# A three-helix minibinder on a hydrogenase surface: a walk-through of successive mutations

The target is hydrogen dehydrogenase (NADP(+)) from Erysipelotrichaceae; the sequence shown may be only one domain of it. The binder is a minibinder of 87 residues.

Target sequence: MRDGESDYRVIVGMATCGIAAGARPVLNALVNEAAQGGYSCIIAQTGCIGMCTLEPIVEVFDKDGAKTTYVLVTAEKAIEIMREHVANGKIVEKYTIGTVKKQGDIKWKDYMH

Starting binder sequence: SESEALIEEVMERTHESINMVLAVIEKGMLKMTVAELKRESRRHARHIARELFGENGLSARRALRIMDRFVDRYFRDFYEEIESRIN

This is the structural model for those sequences.
């Protein structure tokens, strides 16, 4: 953690279907843009995040821990996400279904019982 | 028990993934039929079950059967909501 503040974290799903859908060019675009723009963020990869039909999937965690999930991400969209969301704090709404802050949903639990 | 908790985790993750896909469809970012969504949901649920229970154990085989029944029940019980959100 640098200077007492958490960096943005950008996570790319790299399960088999994500890789087939183009997750590697997406990861490369994120890394290149962070380097060129001098962004203070952590870029990492992980396994399966969601259904293959949504791949490539990119999760952005802001400094407060709020998670935004971007779907069907291309290299060009990844660059836009970095510039708008990571650099300027502006969620790219057209590529996501929204931002999740941690809250419970009791109705789903009732169905499972 | 740990097995019951893992089964509930697979069910919850599957539900969350289904609703994520429905939200994406509603935004016009993707098109799928109900049948396509059900097939992808079963594939996804089985994948999560294998991840949590391992690929070839007796517990994994039981988990896969439970998840198949769960997906069938889910798409029966929420059929009208799913169809409405897709169409």

Nothing here was tested in the laboratory: the structures and the effects on binding alike are model predictions. Each trial was made on the current lead, the best design so far, and compared with it.

The starting binder sat on the target mainly through its first helix. Near the middle of that helix, Met20, Val21 and Val24 lay against a largely nonpolar patch formed by the target's Met51, Leu54, Val71 and Ile97, with Thr53 at its edge. One end of the patch was capped by the binder's Lys27, whose side chain hydrogen-bonded to the backbone of the target's Glu93 and Thr96. Further toward the start of the helix, Met11, Glu12 and His15 rested on the target's Trp108. Helix 2 contributed His44 and His47, near the target's Cys48, Gly50 and Met51. Helix 3 brought three aromatic residues, Phe70, Tyr74 and Phe78, to the target's Trp108 and Tyr111.

Trial 1. Four mutations were made together: E12G, H15G, I18G and H44N. In the starting design, Glu12 and His15 both lay on the target's Trp108, Ile18 only grazed Met51, and His44 packed against Gly50 and Met51. The set is predicted to be strongly deleterious, and the starting design stayed the current lead. The model found no placement of the variant it could trust, so there are no new contacts to read. Glycine has no side chain to offer a partner and tends to loosen a helix, which may have contributed, but the four effects cannot be separated.

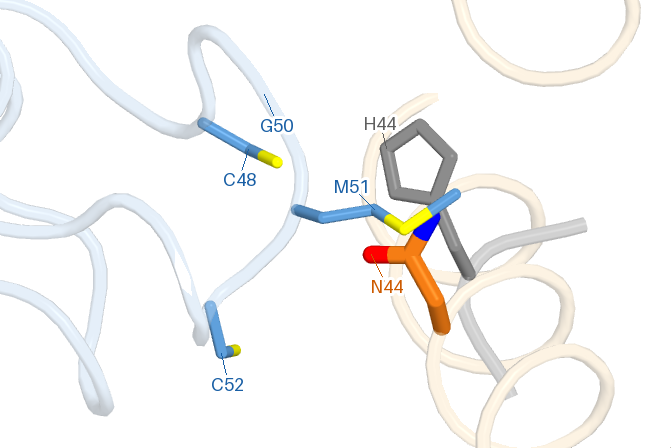
Close-up of H44N, with the variant laid onto the earlier design's pose: old side chain gray, new one orange, and the target's Cys48, Gly50, Met51 and Cys52 blue. Each close-up shows one of several predicted models, with close polar atoms joined by dashes; the text goes by what most predictions agree on, which may be fewer bonds.

Trial 2. V21N was made alone. Val21, on helix 1, packed against the target's Met51, Thr53 and Leu54. Predicted affinity falls sharply, and the lead did not change. Again the model could not settle on a dependable pose. The likely reason is polarity: asparagine is close to valine in size, but its amide is poorly suited to a mostly nonpolar surface.

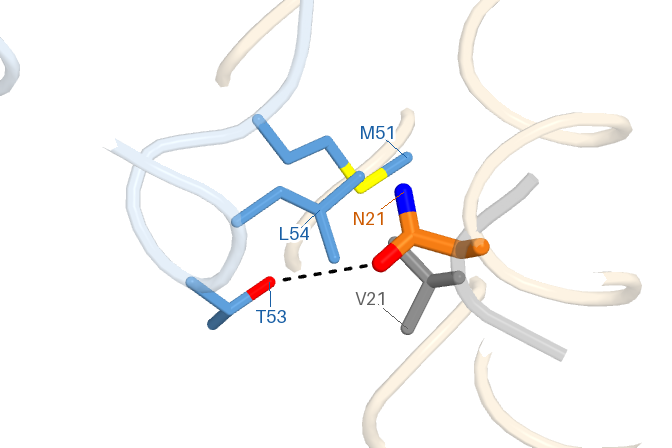
Close-up of V21N beside the target's Met51, Thr53 and Leu54.

Trial 3. D77K reversed a charge on helix 3, where Asp77 made only a slight contact with the target's Tyr111. The mutation is predicted to be neutral, so it was not carried forward. Lys77 held no lasting contact with the target, and elsewhere the binder's Lys27 lost its packing on Ile97. A residue with so little contact to begin with probably had little to lose.

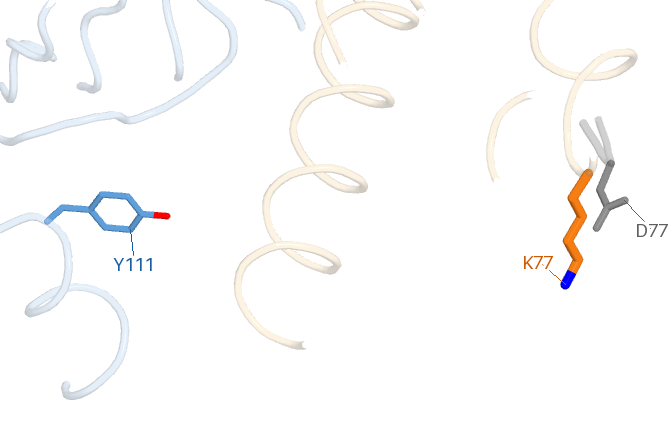
Close-up of D77K beside the target's Tyr111.

Trial 4. E12I, A23S, K27E and L30A were combined. Glu12 lay on the target's Trp108, Ala23 on Ile97, and Lys27 on Ile97 while also bonding to the backbone of Glu93 and Thr96; Leu30, in the loop after helix 1, just brushed Thr53 and Leu54. The combination is predicted to be deleterious, and the lead stood. The binder shifted on the target. Ile12 kept Trp108, Ser23 and Ala30 made only light contacts, and Glu27 made no stable one. Putting a negative charge near the target's Glu93 is a plausible part of the loss, though this trial does not isolate it.

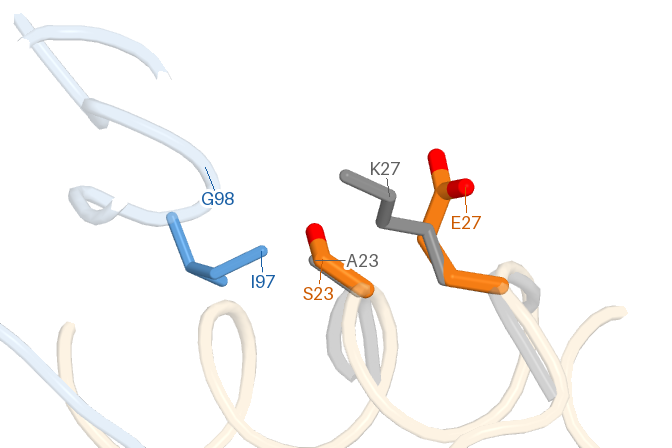
Close-up of K27E and A23S beside the target's Ile97 and Gly98, with the old binder laid onto the new pose.

Trial 5. L30V and E40K were paired. Leu30 had its light touch on the target's Thr53 and Leu54, and Glu40, on helix 2, a similar one on Met51. The pair is predicted to be deleterious, leaving the lead as it was. Yet Val30 now packed on Thr53, and Lys40 skimmed Met51 and Thr53. The binder's Leu37 and Glu81 gained contacts with Met51 and Ile106, while Val21 lost Thr53 and Met29 lost Tyr95. This mixture of gains and losses does not clearly explain the result.

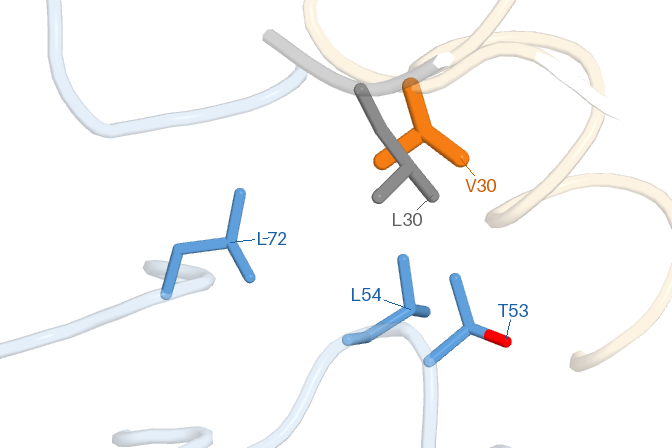
Close-up of L30V beside the target's Thr53, Leu54 and Leu72.

Trial 6. S17Y and K27F placed two aromatic rings on helix 1. Ser17 packed on the target's Met51, and Lys27 held the backbone of Glu93 and Thr96. Predicted affinity falls steeply, and neither mutation was kept. No reliable pose emerged. Phenylalanine's side chain cannot form the hydrogen bonds that lysine made, a likely contributor, but the much bulkier residue at 17 may matter as well.

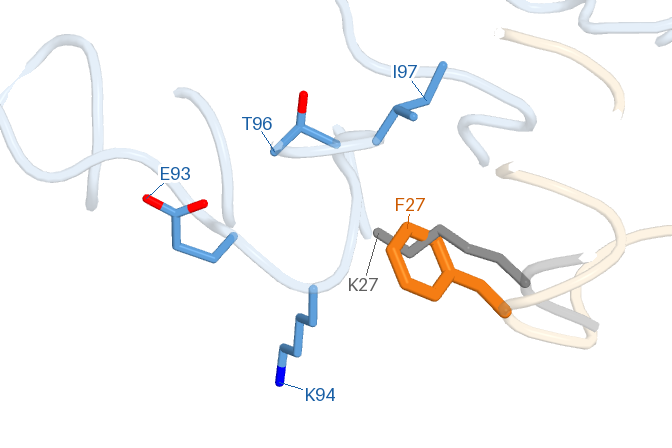
Close-up of K27F beside the target's Glu93, Lys94, Thr96 and Ile97.

Trial 7. K27G, E40D, S41Y and R73K were made together. Lys27 had the contacts just described; Glu40 and Ser41 barely met the target's Met51, and Arg73, on helix 3, barely met Tyr111. The set is predicted to be strongly deleterious, so the lead was unchanged. Asp40 packed on Thr53 and Lys73 on Tyr111, while Tyr41 did no more than Ser41 had. Gly27 reached nothing steadily, and the binder's Val21 and Tyr74 lost Thr53 and Trp108. Losing the lysine side chain probably hurt, but three other changes came with it.

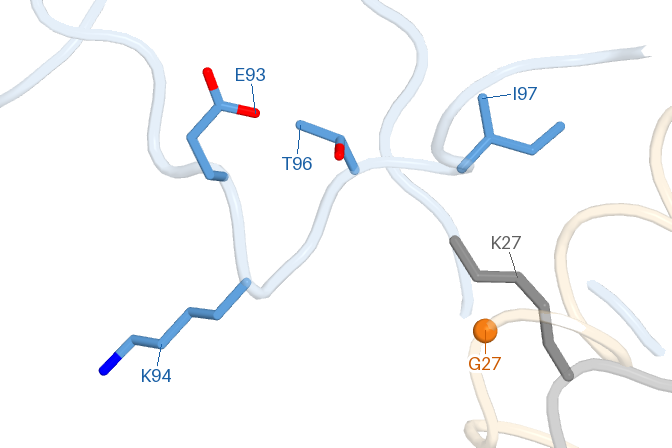
Close-up of K27G beside the target's Glu93, Lys94, Thr96 and Ile97.

Trial 8. M20S was a single mutation in the middle of helix 1, where Met20 packed on the target's Leu54 and Ile97. It is predicted to be deleterious, and Met20 was retained. Ser20 only grazed the same two residues, and the binder's Lys27 and Tyr74 lost their packing on Ile97 and Trp108. Serine is smaller and more polar than methionine, so it probably covers this greasy surface poorly.

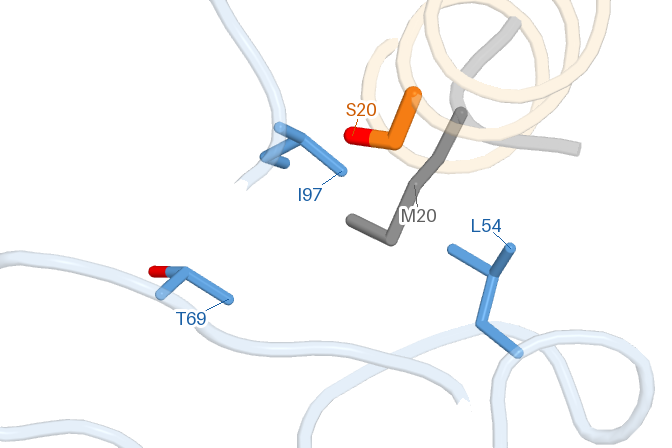
Close-up of M20S beside the target's Leu54, Thr69 and Ile97.

Trial 9. F70L and F78Q removed two aromatic rings from helix 3. Phe70 packed on the target's Trp108 and Tyr111, and Phe78 on Tyr111. Together they are predicted to be neutral, and the lead kept both phenylalanines. Leu70 packed on Tyr111 and Met112, while Gln78 merely skimmed Tyr111. The binder's Ile7, Glu8 and Glu81 picked up Met112, Lys109 and Gln103; Lys27 lost Ile97. The new contacts may have offset the lost ones.

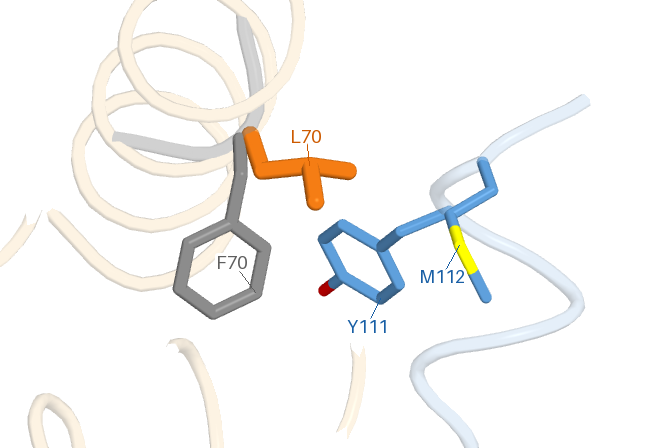
Close-up of F70L beside the target's Tyr111 and Met112, with the old binder laid onto the new pose.

Trial 10. E8V, M20Y, A23M and V24L all altered helix 1. Glu8 had a faint contact with the target's Met112; Met20 packed on Leu54 and Ile97, Ala23 on Ile97, and Val24 on Leu54, Val71 and Ile97. The group is predicted to be strongly deleterious and was dropped. The model gave no trustworthy pose. Three of the new side chains are larger than the ones they replaced in the central patch, so crowding is a reasonable guess, but no single mutation can be blamed.

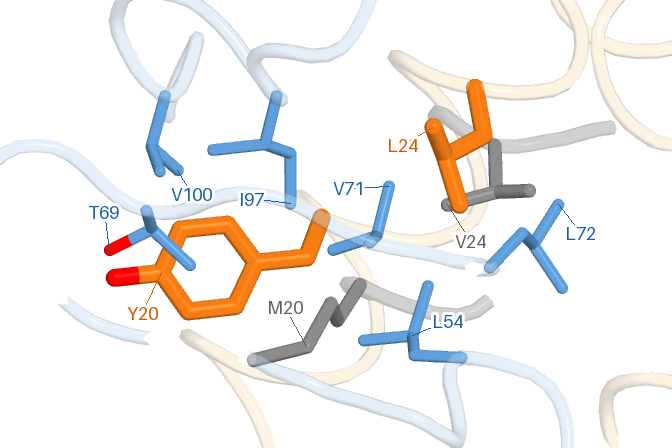
Close-up of M20Y and V24L beside the target's Leu54, Thr69, Val71, Leu72, Ile97 and Val100.

Trial 11. N19Q lengthened a side chain on helix 1. Asn19 had no lasting contact with the target. The mutation is predicted to be beneficial, and the design carrying N19Q became the current lead. Gln19 lightly touched the target's Val100, although the binder's Lys27 lost its packing on Ile97. The longer side chain can reach further while staying polar, which may help, but so small a contact explains the gain only in part.

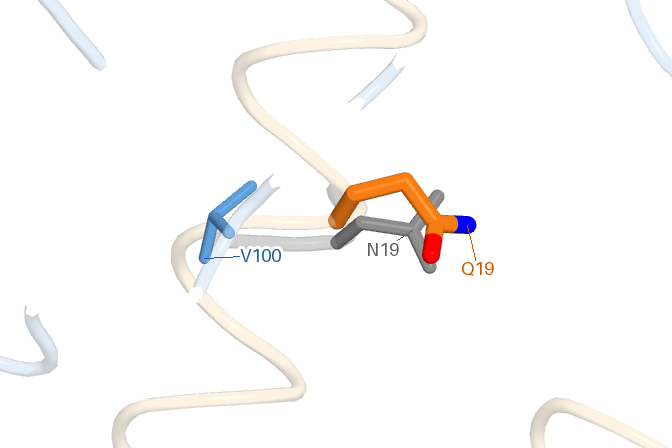
Close-up of N19Q beside the target's Val100.

Trial 12. On the new lead, M20V, A23I, M29D and S41R were combined. Met20 now packed on the target's Leu54, Thr69 and Ile97, Ala23 on Ile97, and Met29, in the loop, on Tyr95; Ser41 barely met Met51. Predicted affinity falls heavily, and the lead with N19Q stayed in place. No dependable pose was found. Exchanging nonpolar Met29 for a charged aspartate may have contributed, but the other three mutations are equally open to suspicion.

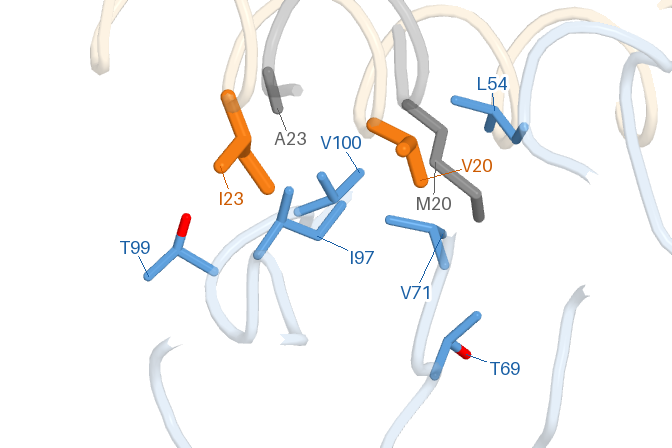
Close-up of M20V and A23I beside the target's Leu54, Thr69, Val71, Ile97, Thr99 and Val100, with the variant laid onto the earlier design's pose.

Trial 13. L30R stood alone. In this lead, Leu30 packed on the target's Thr53. The mutation is predicted to be deleterious, so Leu30 remained. Arg30 nevertheless gained hydrogen bonds to both the backbone and the side chain of Thr53 and packed on Leu72, and the binder's Glu4 gained Met112. The contacts do not account for the fall. One possibility is that burying a charged side chain here costs more than its new bonds return.

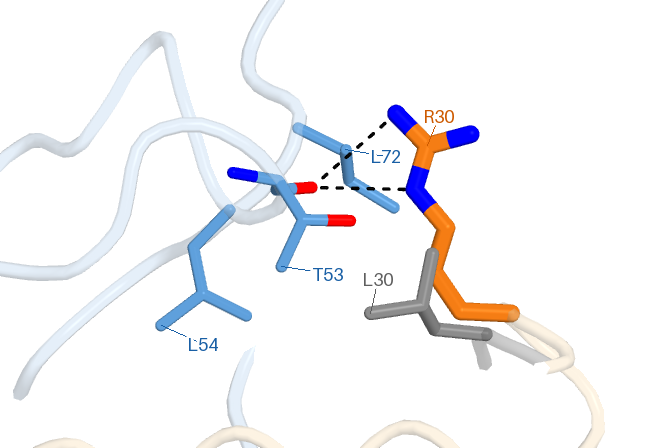
Close-up of L30R beside the target's Thr53, Leu54 and Leu72.

Trial 14. K27D tested the lysine position by itself. Lys27 was hydrogen-bonding to the backbone of the target's Glu93 and Thr96. The mutation is predicted to be strongly deleterious, and Lys27 was kept. Asp27 held no steady contact; the binder's Met32 gained Thr53. Aspartate is shorter and brings a negative charge toward the target's Glu93, so both reach and charge probably count against it.

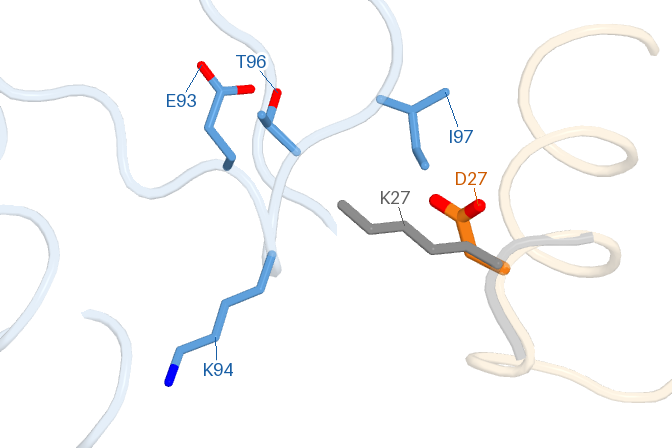
Close-up of K27D beside the target's Glu93, Lys94, Thr96 and Ile97.

Trial 15. E12D, S17D, L37H and Y74L were joined. Glu12 and Tyr74 packed on the target's Trp108, Ser17 on Met51, and Leu37, on helix 2, barely reached Met51. The set is predicted to be strongly deleterious, and the lead was untouched. Asp12 moved to Lys109, Asp17 packed on Gly50 and Met51, His37 on Met51, and Leu74 still on Trp108. The binder's Glu40 gained Thr53 as Val21 lost it. A charged residue at 17 against nonpolar Met51 may be unfavorable, but the trial cannot single it out.

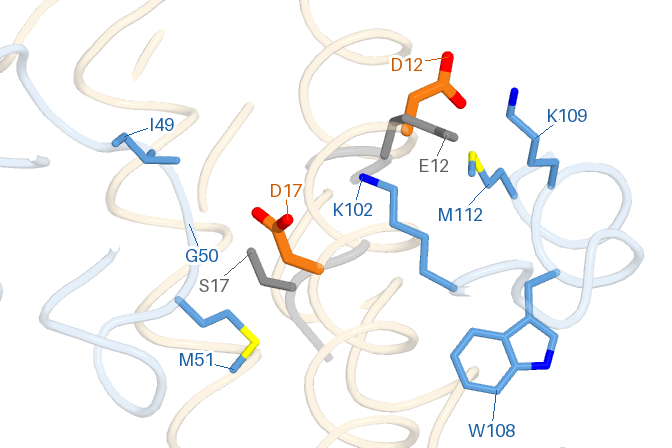
Close-up of S17D and E12D beside the target's Ile49, Gly50, Met51, Lys102, Trp108, Lys109 and Met112.

Trial 16. V24I added a single carbon to a side chain that packed on the target's Leu54, Val71 and Ile97. It is predicted to be deleterious, and Val24 stayed. Ile24 touched exactly the same three residues, so the contact pattern does not explain the drop. A tight fit with little room for extra bulk is one possible reading.

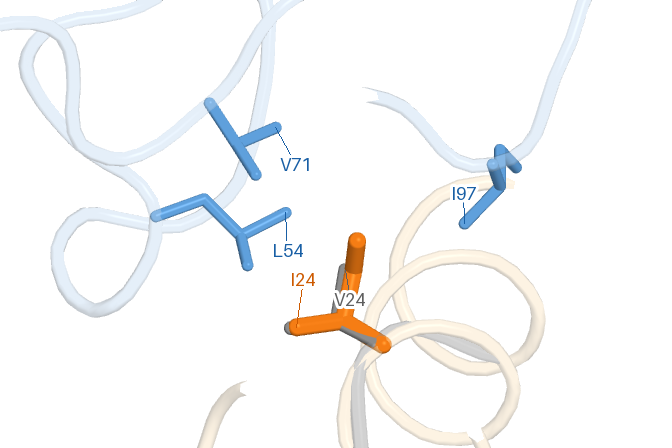
Close-up of V24I beside the target's Leu54, Val71 and Ile97.

Trial 17. I7L and E8I changed neighbors near the start of helix 1. Ile7 had no lasting contact, while Glu8 packed on the target's Met112. The pair is predicted to be beneficial, and the current lead now carried I7L, E8I and N19Q. Leu7 brushed Met112, and Ile8 packed on both Trp108 and Met112. Elsewhere the binder's Glu4 gained Met112, Met20 gained Val100, and Arg69 hydrogen-bonded to the backbone of His113. A nonpolar residue at 8 suits these two partners better than a charged one, a likely but unisolated cause.

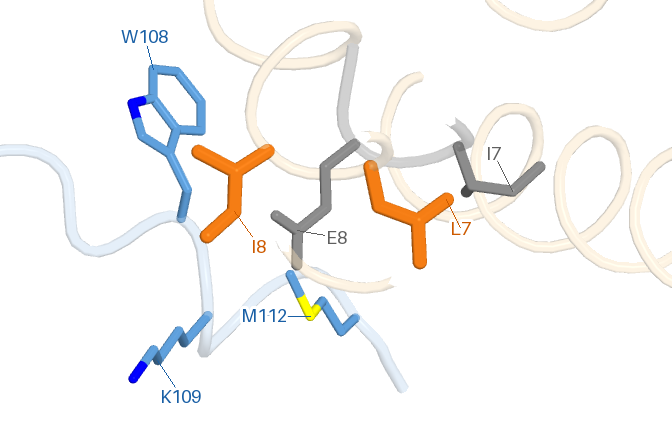
Close-up of E8I and I7L beside the target's Trp108, Lys109 and Met112.

Trial 18. E4D and I48L were both modest substitutions. Glu4 packed on the target's Lys109 and Met112; Ile48, on helix 2, made no steady contact. Together they are predicted to be neutral, and neither entered the lead. Asp4 kept Met112 but not Lys109, consistent with its shorter side chain, and Leu48 was as remote from the target as Ile48. The binder's Ile8 lost Met112, and Arg69 lost its bond to His113, without a matching fall in the prediction.

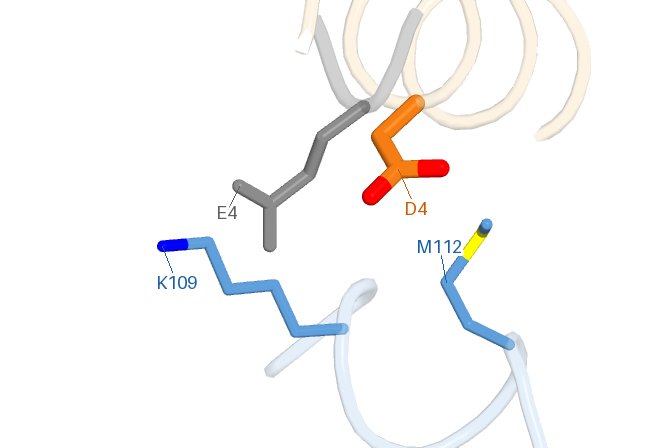
Close-up of E4D beside the target's Lys109 and Met112.

Trial 19. E4D returned, now with H15V, A60S and I66V. Glu4 had the contacts just given, His15 packed on the target's Gln103, Ile106 and Trp108, Ala60 touched nothing steadily, and Ile66, on helix 3, packed on Met112. The combination is predicted to be beneficial, and all four mutations joined the lead. Asp4 kept Met112, Val15 kept all three of its partners, Ser60 stayed clear of the target, and Val66 only skimmed Tyr111 and Met112. The binder's Glu12 gained a hydrogen bond to Trp108, and Gln19 and Tyr74 each gained one to Gln103. Nonpolar valine suits Ile106 and Trp108, but the gain belongs to the group.

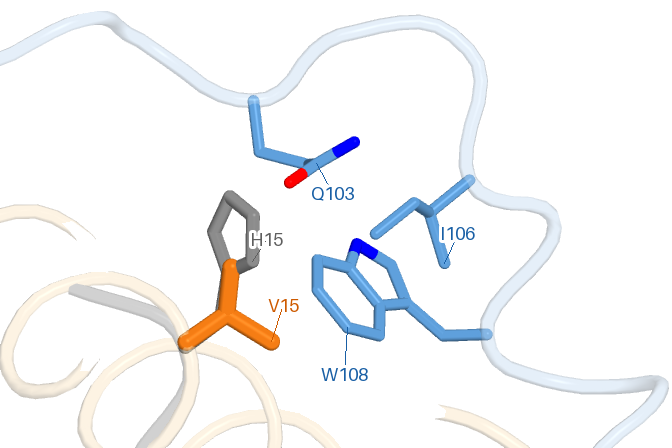
Close-up of H15V beside the target's Gln103, Ile106 and Trp108.

The design from trial 19 is the overall best. It carries E4D, I7L, E8I, H15V, N19Q, A60S and I66V, and its predicted affinity is far above that of the starting design.

Final binder sequence: SESDALLIEVMERTVESIQMVLAVIEKGMLKMTVAELKRESRRHARHIARELFGENGLSSRRALRVMDRFVDRYFRDFYEEIESRIN

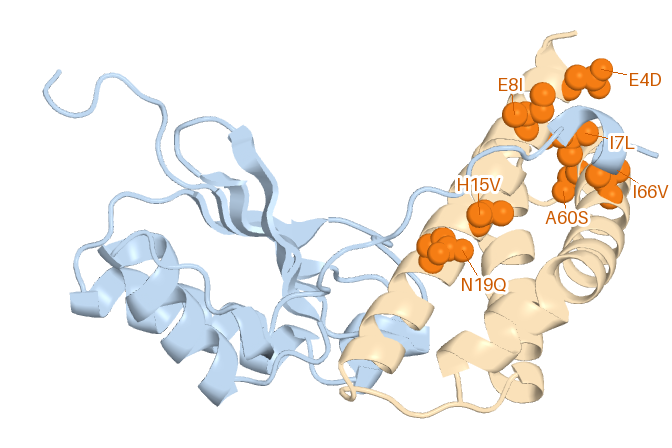
The whole final complex, with the target pale blue, the binder pale orange, and the side chains that differ from the start shown as orange spheres.

What does this target want from a binder? The predictions favor a first helix with a nonpolar face over the target's Met51, Leu54, Val71 and Ile97. Methionine at 20 and valine at 21 and 24 serve there. Polar replacements at 20 and 21 were unfavorable on their own, and so was slightly more bulk at 24. At 30, leucine is the safest choice: arginine alone was predicted to be worse despite new hydrogen bonds, so counting bonds is no substitute for judging the whole fit.

Position 27 calls for a long, positively charged side chain that can reach the backbone of the target's Glu93 and Thr96. Aspartate failed there alone, and glutamate, phenylalanine and glycine all appeared in losing groups. Acidic residues are especially worth avoiding beside Glu93.

Toward the start of helix 1, the predictions favor nonpolar side chains at 8 and 15, facing the target's Trp108, Met112 and Ile106, though both came with other mutations. Glutamine at 19 has firmer support, having helped alone. Helix 3 adds aromatic and polar contacts around Gln103, Trp108 and Tyr111, but it seems more forgiving: the paired changes at 70 and 78, and the charge reversal at 77, were neutral when tried. Losses in larger groups, including those at 12, 17 and 44, are reasons for caution rather than verdicts on any one residue.